Substitutions in an antibody Fv against a FeoA-like protein

The target was the ferrous iron transporter FeoA-like domain-containing protein from Gammaproteobacteria.

Target sequence: MIKHNTSTKAFPLVMASKGEWVEIVGVTGGQVWENELVELGLIDGKKIQICHNYRASGMVVIHKGTRVALGKMLVHKVMVVPVLN

Starting Fv: VH: DVQLQESGPSLVKPSQTLSLTCSVTGDSSIVVQLSWIRKFPGNRLEYMGYVYDDNDTYYNPSLKSRISITRDTSKNQYYLDLNSVTTEDTATYYCANFFRGYWGQGTLVTVSA VL: DIVLTQSPATLSVTPGNSVSLSCRASQSVYLQLHWYQQKSHESPRLLIKYISIRDSGIPSRFRGRGRGTRFRLSINSVETEDFGMYFCQQRWTDNSTFGGGTKLEIK

Backbone model:
């Protein structure tokens, strides 16, 4: 019997490593942050791959084959889960 | 595959606190926030507020003095408390996750003496 | 608060015909305009998100469009299961609001 209390917890996008695939599941800190994510085009196909993680300087992700730069504050607000293979 | 289900009393007396629970079942890992919405007689929808699993919380200003939205992530449950209710709080109450478009089936709460 | 005004309040249509439902916002909501269907005794069902993106499983006869403050939901070749209430929602601000709804009914 598999223990079900250990499902993968969502975590801030800033914690994701280069090459990792994640799925966006929410945006905390107020609607202003989700609106920024939407303006960057990350609303259709919420699965993204980490291209570079600069931590204090933000992040570059790949979304539908296009690189998208995310600011340092936004990457702390975006909540993700791993995409399992 | 996620299901949301509201539970709680269907009848509350004026001046009491309305308390509801939203239970999340299925793949709960993708539900990181919960919103409460109510539908009054006459089909008007009113957004009440949200809570995230990190306790980021928002309340509709019209309810801010009376409302509390909380969570217990270990139980996959979210809670609504609405204090000092009147007959004008009679509505069908829904919990929802807007990011994924999941809604519970709703629970009618009648406020009556 | 951002007021969403839906028109018409009621729209009567013969199955097979096409309809267009209107939602007007009191100020710009950018891409944060979403459409729901609600049938009697059911919860709302998300149809269209971010103006024009159909949610998973939504038939292609449902299409959303608009910008700024004016938005429309089109239903091409209405089917009998489409009758019910339709609501627009804005999520531009934390205090989300809904339109008053359009009832789609059989003519």
């Amino acid at each position: 019997m598999i223990k079900h209390n250990t499902s993968t917890k969502a975590f801030p996008l800033v914690m994701a490593s280069k090459g990792e695939w994640v799925e966006i599941v929410g945006v905390t800190g107020g609607q202003v942050w989700e609106n920024e994510l939407v303006e960057l085009g990350l609303i259709d196909g919420k699965k993204i791959q980490i291209c570079h993680n600069y931590r204090a300087s933000g992040m570059v992700v790949i979304h539908k084959g296009t690189r998208v730069a995310l600011g340092k504050m936004l990457v702390h607000k975006v909540m993700v889960v791993p995409v399992l293979n | 595959d996620v299901q949301l289900q509201e539970s709680g009393p269907s009848l509350v007396k004026p001046s009491q606190t309305l308390s509801l629970t939203c239970s999340v079942t299925g793949d709960s890992s993708i539900v990181v926030q919960l919103s409460w919405i109510r539908k009054f007689p006459g089909n008007r929808l009113e957004y009440m507020g949200y809570v995230y699993d990190d306790n980021d919380t928002y309340y509709n200003p019209s309810l801010k003095s009376r409302i509390s939205i909380t969570r217990d992530t270990s139980k996959n449950q979210y809670y609504l408390d609405l204090n000092s209710v009147t007959t004008e709080d009679t509505a069908t109450y829904y919990c929802a996750n807007f990011f994924r478009g999941y809604w519970g089936q709703g629970t009618l709460v009648t406020v009556s003496a | 608060d951002i007021v969403l005004t839906q028109s018409p309040a009621t729209l009567s249509v013969t199955p097979g015909n096409s309809v267009s439902l209107s939602c007007r916002a009191s100020q710009s909501v950018y891409l944060q305009l979403h459409w729901y269907q609600q049938k009697s005794h059911e919860s709302p069902r998300l149809l269209i998100k971010y103006i024009s993106i159909r949610d998973s499983g939504i038939p292609s006869r449902f299409r959303g469009r608009g910008r700024g403050t004016r938005f429309r939901l089109s239903i091409n070749s209405v089917e009998t299961e489409d009758f019910g209430m339709y609501f627009c929602q804005q999520r531009w601000t934390d205090n989300s609001t809904f339109g008053g709804g359009t009832k789609l009914e059989i003519k």

The structures and binding effects here were all model predictions, and experiments might show something different.

The first step combined heavy-chain S29N/Y50F with light-chain Y50K, numbered sequentially along each chain, and was predicted to diminish binding greatly. In the parent, the best design so far, light-chain Y50 hydrogen-bonded to target E34 and rested against V38 and I43, while both heavy-chain residues only grazed the target. The variant could not be placed reliably. Lysine may have suited that hydrophobic patch poorly, but its effect was not isolated.

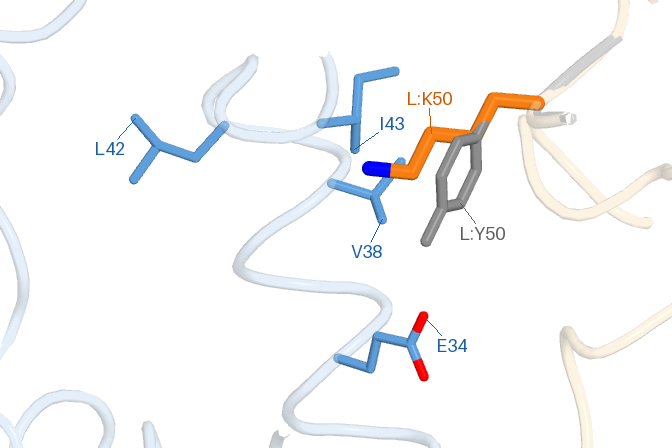
Light-chain Y50K is overlaid on the parent's pose near target E34, V38, L42 and I43, with the old side chain gray, the new one orange and target residues blue. Here and below, any dashes link polar atoms that lie close in one sampled model; the discussion ignores those that don't recur across predictions.

With heavy-chain I30T, the Fv was about as likely to bind as before, by the model. Isoleucine had touched target V25 and V81. The smaller threonine kept only V25, and heavy-chain R100 also settled against that valine, perhaps offsetting the loss. The parent was retained.

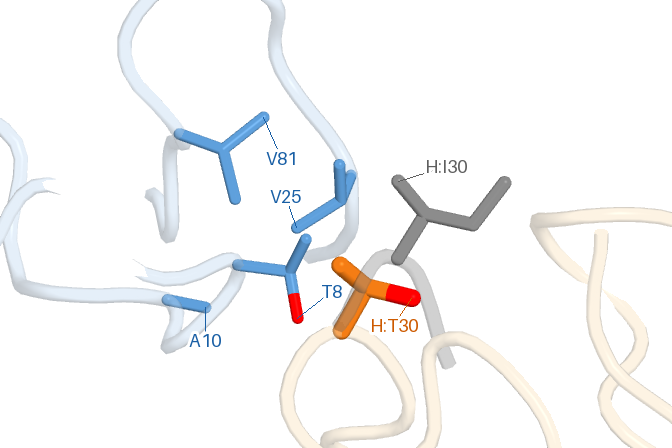
Heavy-chain I30T is shown with target T8, A10, V25 and V81.

Next came heavy-chain Q33V with light-chain W92I, a pair expected to hurt badly. The glutamine had made no lasting target contact, whereas the tryptophan lay against target N35 and shared a backbone hydrogen bond with it. Losing the broad ring might have mattered, but there was no dependable structure to show it, and the pair was set aside.

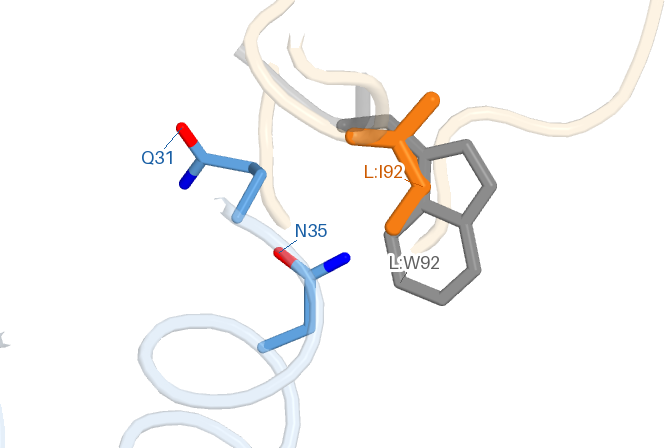
Light-chain W92I appears beside target Q31 and N35.

Heavy-chain R100D with light-chain W92D/D94P was predicted to diminish binding sharply. The arginine had formed a salt bridge with target E23, so aspartate would plausibly have turned attraction into repulsion. Light-chain W92 had contacted target N35, and light-chain D94 had hydrogen-bonded to the backbone of target Q31, which proline's side chain could not do. No clear binding arrangement emerged, and any of these substitutions could have contributed.

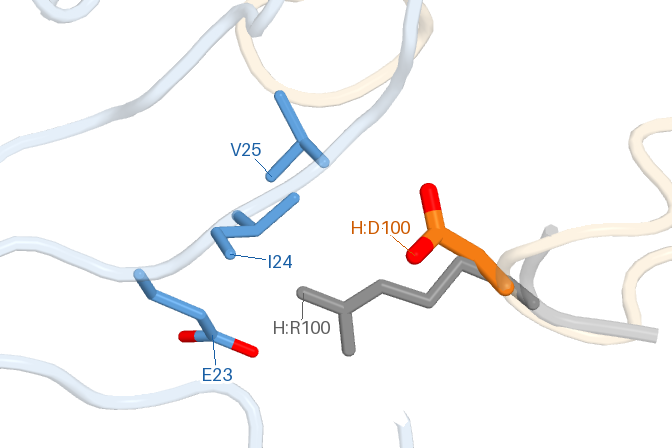
Heavy-chain R100D is overlaid on the parent's pose near target E23, I24 and V25.

Pairing heavy-chain I30Y with light-chain Y50M left the Fv far less likely to bind, by the model. Tyrosine may have been too bulky where isoleucine met target V25 and V81. Methionine, though hydrophobic enough for target V38 and I43, had no hydroxyl to offer E34. Both ideas remained inferences, since the modelled complex was uncertain.

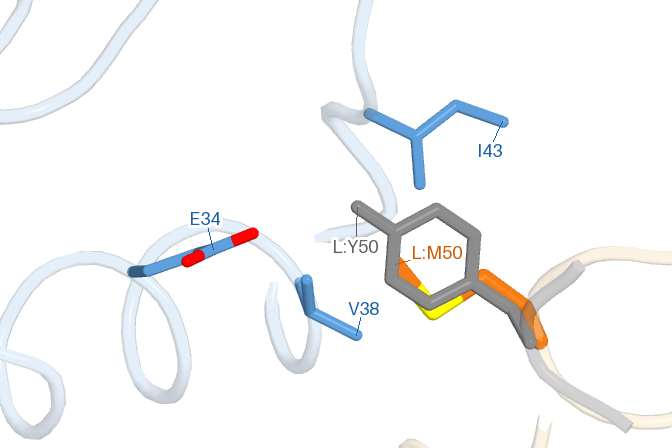
Light-chain Y50M is shown with target E34, V38 and I43.

The following step, heavy-chain Y50L with light-chain L31T/R91K, was expected to hurt severely. Heavy-chain Y50 had skimmed target G30, and light-chain L31 had leaned on target V38. Light-chain R91 had made a salt bridge with target E34 and a backbone hydrogen bond with Q31. Lysine kept the charge without arginine's reach or flat guanidinium group, but the variant had no trustworthy structure and the cause stayed open.

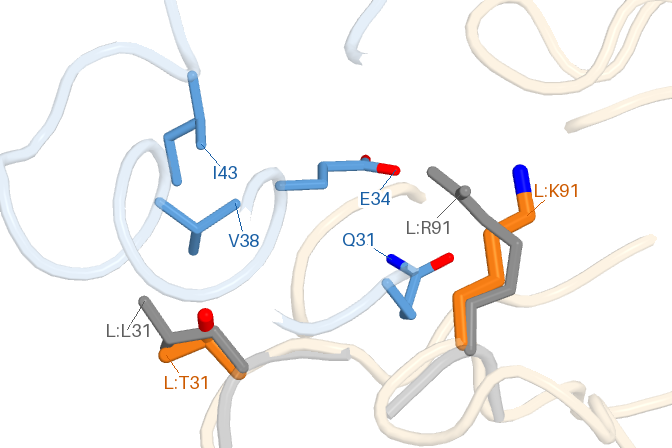
Light-chain L31T/R91K is overlaid on the parent's pose near target Q31, E34, V38 and I43.

Heavy-chain D56L with light-chain R91F was predicted to diminish binding steeply. The aspartate had only brushed target G29, so the likelier cause was the loss of arginine's salt bridge to target E34, which uncharged phenylalanine could not replace. The model found no convincing placement, and the starting design remained the parent.

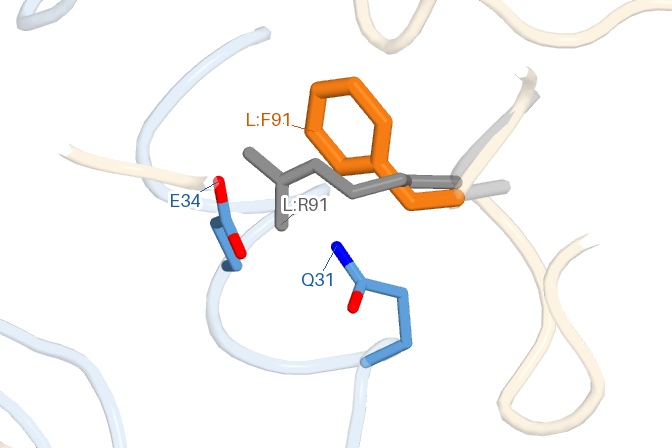
Light-chain R91F is overlaid on the parent's pose beside target Q31 and E34.

Heavy-chain Q33V/Y52D with light-chain W92I was predicted to boost binding, and became the new parent. Heavy-chain D52 kept the tyrosine's contact with target T28 and added a hydrogen bond to the backbone of G29, while heavy-chain D54 gained one to target T28. Heavy-chain V33 just reached target V27, and light-chain I92 preserved both the packing and the backbone bond with target N35.

This variant differed from the third step's only by heavy-chain Y52D, so that substitution made the difference in this background. A short carboxylate probably fitted well against the exposed backbone of the target's glycine-rich loop.

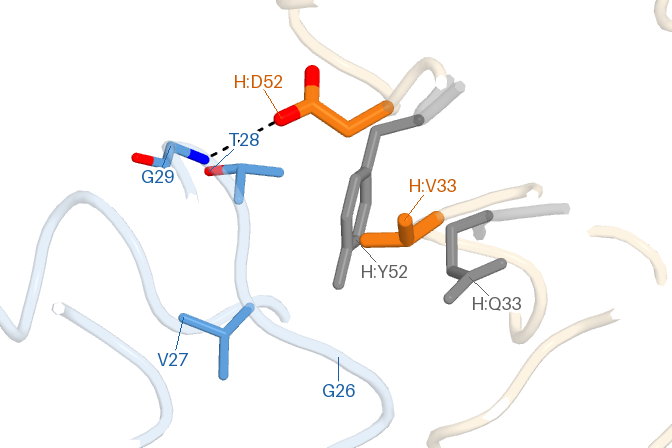
Heavy-chain Q33V/Y52D is shown with target G26, V27, T28 and G29.

On that parent, heavy-chain D52K with light-chain R91F was expected to hurt greatly. The pair removed both the aspartate that bonded to target G29 and the arginine that paired with target E34, and no reliable complex resulted. Light-chain R91F had already appeared in a large predicted loss, so the lysine's own effect was unclear.

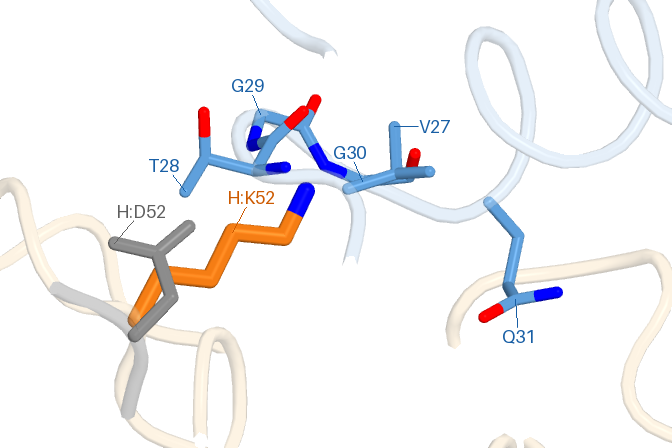
Heavy-chain D52K is overlaid on the parent's pose along target V27 through Q31.

Heavy-chain Y50L, now alone, made the Fv much less likely to bind, by the model. The tyrosine had only light contact with target G29 and G30, yet the leucine variant could not be positioned with confidence. The contacts did not explain this; perhaps the ring supported the neighbouring antibody loops.

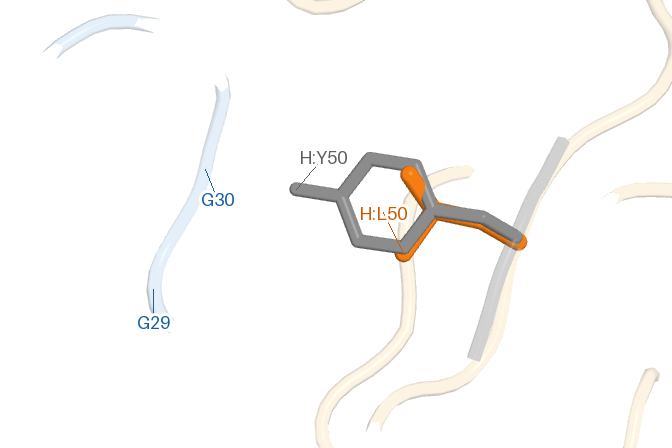
Heavy-chain Y50L is overlaid on the parent's pose near target G29 and G30.

Then heavy-chain I30L was joined with light-chain R91N, and together they were expected to hurt badly. Leucine kept the hydrophobic character of the isoleucine that lay on target V25, whereas short, neutral asparagine could not keep the salt bridge to target E34. That made the arginine's removal the likelier cause, though no firm structure confirmed it.

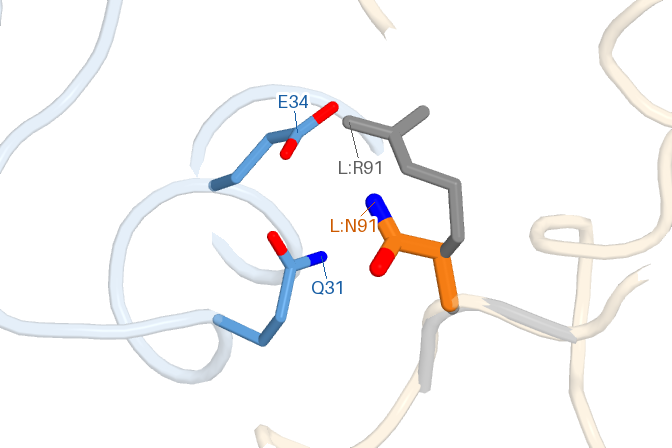
Light-chain R91N is overlaid on the parent's pose beside target Q31 and E34.

Light-chain Y50G was predicted to diminish binding drastically. Glycine removed the hydroxyl that bonded to target E34 and the ring that covered V38 and I43, and no settled pose remained. As a lone substitution, it showed that this tyrosine mattered to the prediction, though added backbone flexibility might also have played a part.

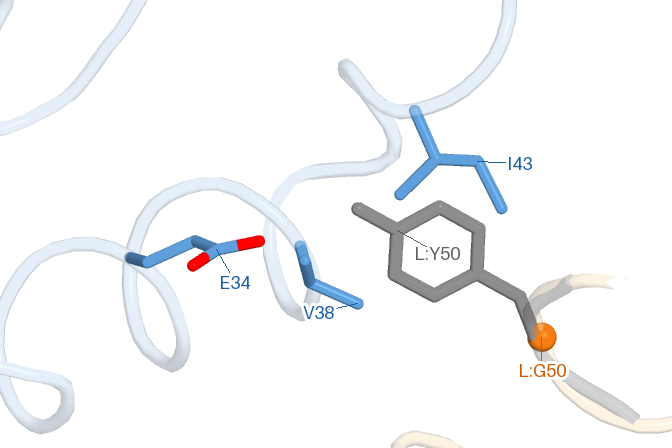
Light-chain Y50G is overlaid on the parent's pose near target E34, V38 and I43.

Heavy-chain D54N with light-chain D55N made the Fv more likely to bind, by the model, and both were carried forward. Heavy-chain N54 still rested on target T28 but lost the hydrogen bond to it. Light-chain position 55 had no persistent target contact before or after, while light-chain Q32 gained a hydrogen bond to target E34. Shedding two negative charges may have eased the approach to a site bearing target E23 and E34, but neither substitution was tested alone.

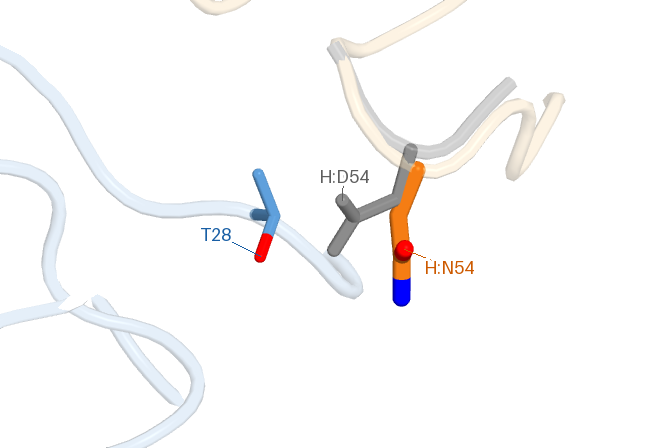
Heavy-chain D54N is shown beside target T28.

Heavy-chain D53V was expected to help, and this variant became the parent. Both aspartate and valine only grazed target T28 and M79, so the contacts offered no clear explanation. A small hydrophobic side chain may have been easier than a carboxylate to shield from water beside the methionine.

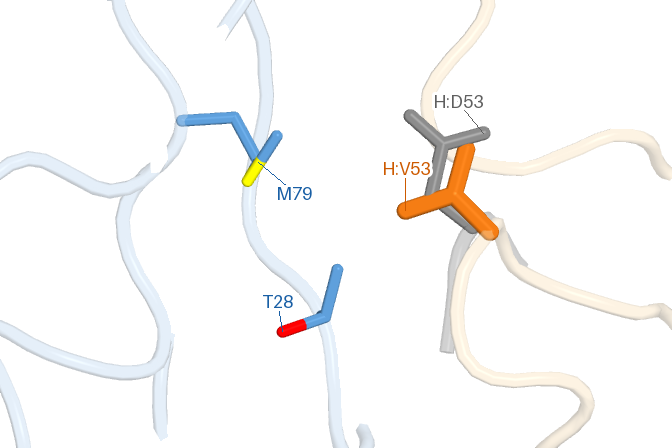
Heavy-chain D53V appears with target T28 and M79.

Heavy-chain V32D/D56E was predicted to diminish binding, and was not kept. The valine had sat against target V25, G26 and M79. Aspartate instead touched target G26 and V27 and hydrogen-bonded to the V27 backbone, while heavy-chain E56 skimmed target G29 as its predecessor had. Elsewhere, heavy-chain S29 lost its bond to the backbone of target A10, heavy-chain I30 left target V25, and light-chain I53 left target I43. The new hydrogen bond apparently did not repay the lost hydrophobic packing.

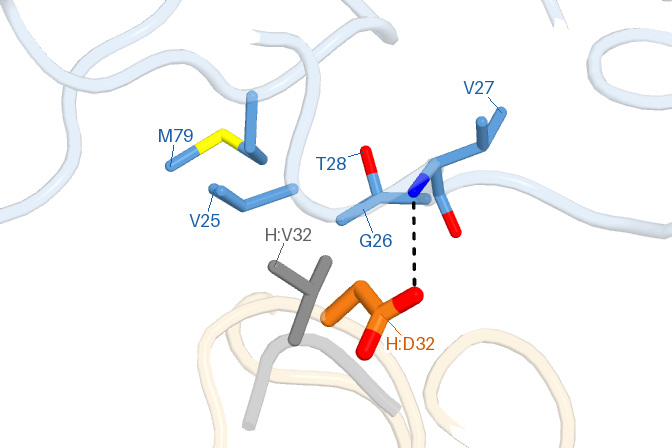
Heavy-chain V32D is shown with target V25, G26, V27, T28 and M79.

The best design overall carried heavy-chain Q33V/Y52D/D53V/D54N and light-chain D55N/W92I, and by the model was far more likely to bind than the starting Fv.

Final Fv: VH: DVQLQESGPSLVKPSQTLSLTCSVTGDSSIVVVLSWIRKFPGNRLEYMGYVDVNNDTYYNPSLKSRISITRDTSKNQYYLDLNSVTTEDTATYYCANFFRGYWGQGTLVTVSA VL: DIVLTQSPATLSVTPGNSVSLSCRASQSVYLQLHWYQQKSHESPRLLIKYISIRNSGIPSRFRGRGRGTRFRLSINSVETEDFGMYFCQQRITDNSTFGGGTKLEIK

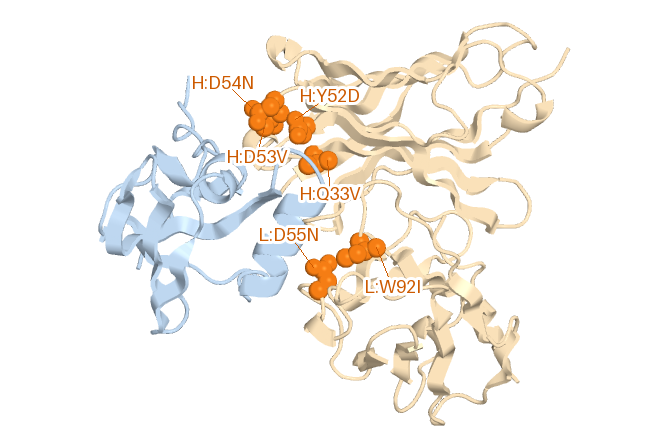
The whole final complex shows the target in pale blue and the Fv in pale orange, with side chains that differ from the start as orange spheres.

At the target's helix, the predictions favored tyrosine at light-chain 50, bonding to target E34 while covering V38 and I43. They also favored arginine at light-chain 91 for target E34 and at heavy-chain 100 for target E23, although neither was changed alone. Along the target's strand, the modelled interface used hydrophobic heavy-chain V32 and F99, the latter never varied, with isoleucine or threonine accepted at heavy-chain 30. Near the glycine-rich loop, the model preferred tyrosine at heavy-chain 50, aspartate at 52 and valine at 53. The predictions argued against replacing either Y50 or those arginines, and against putting a charge on the hydrophobic patch formed by target V25 and M79.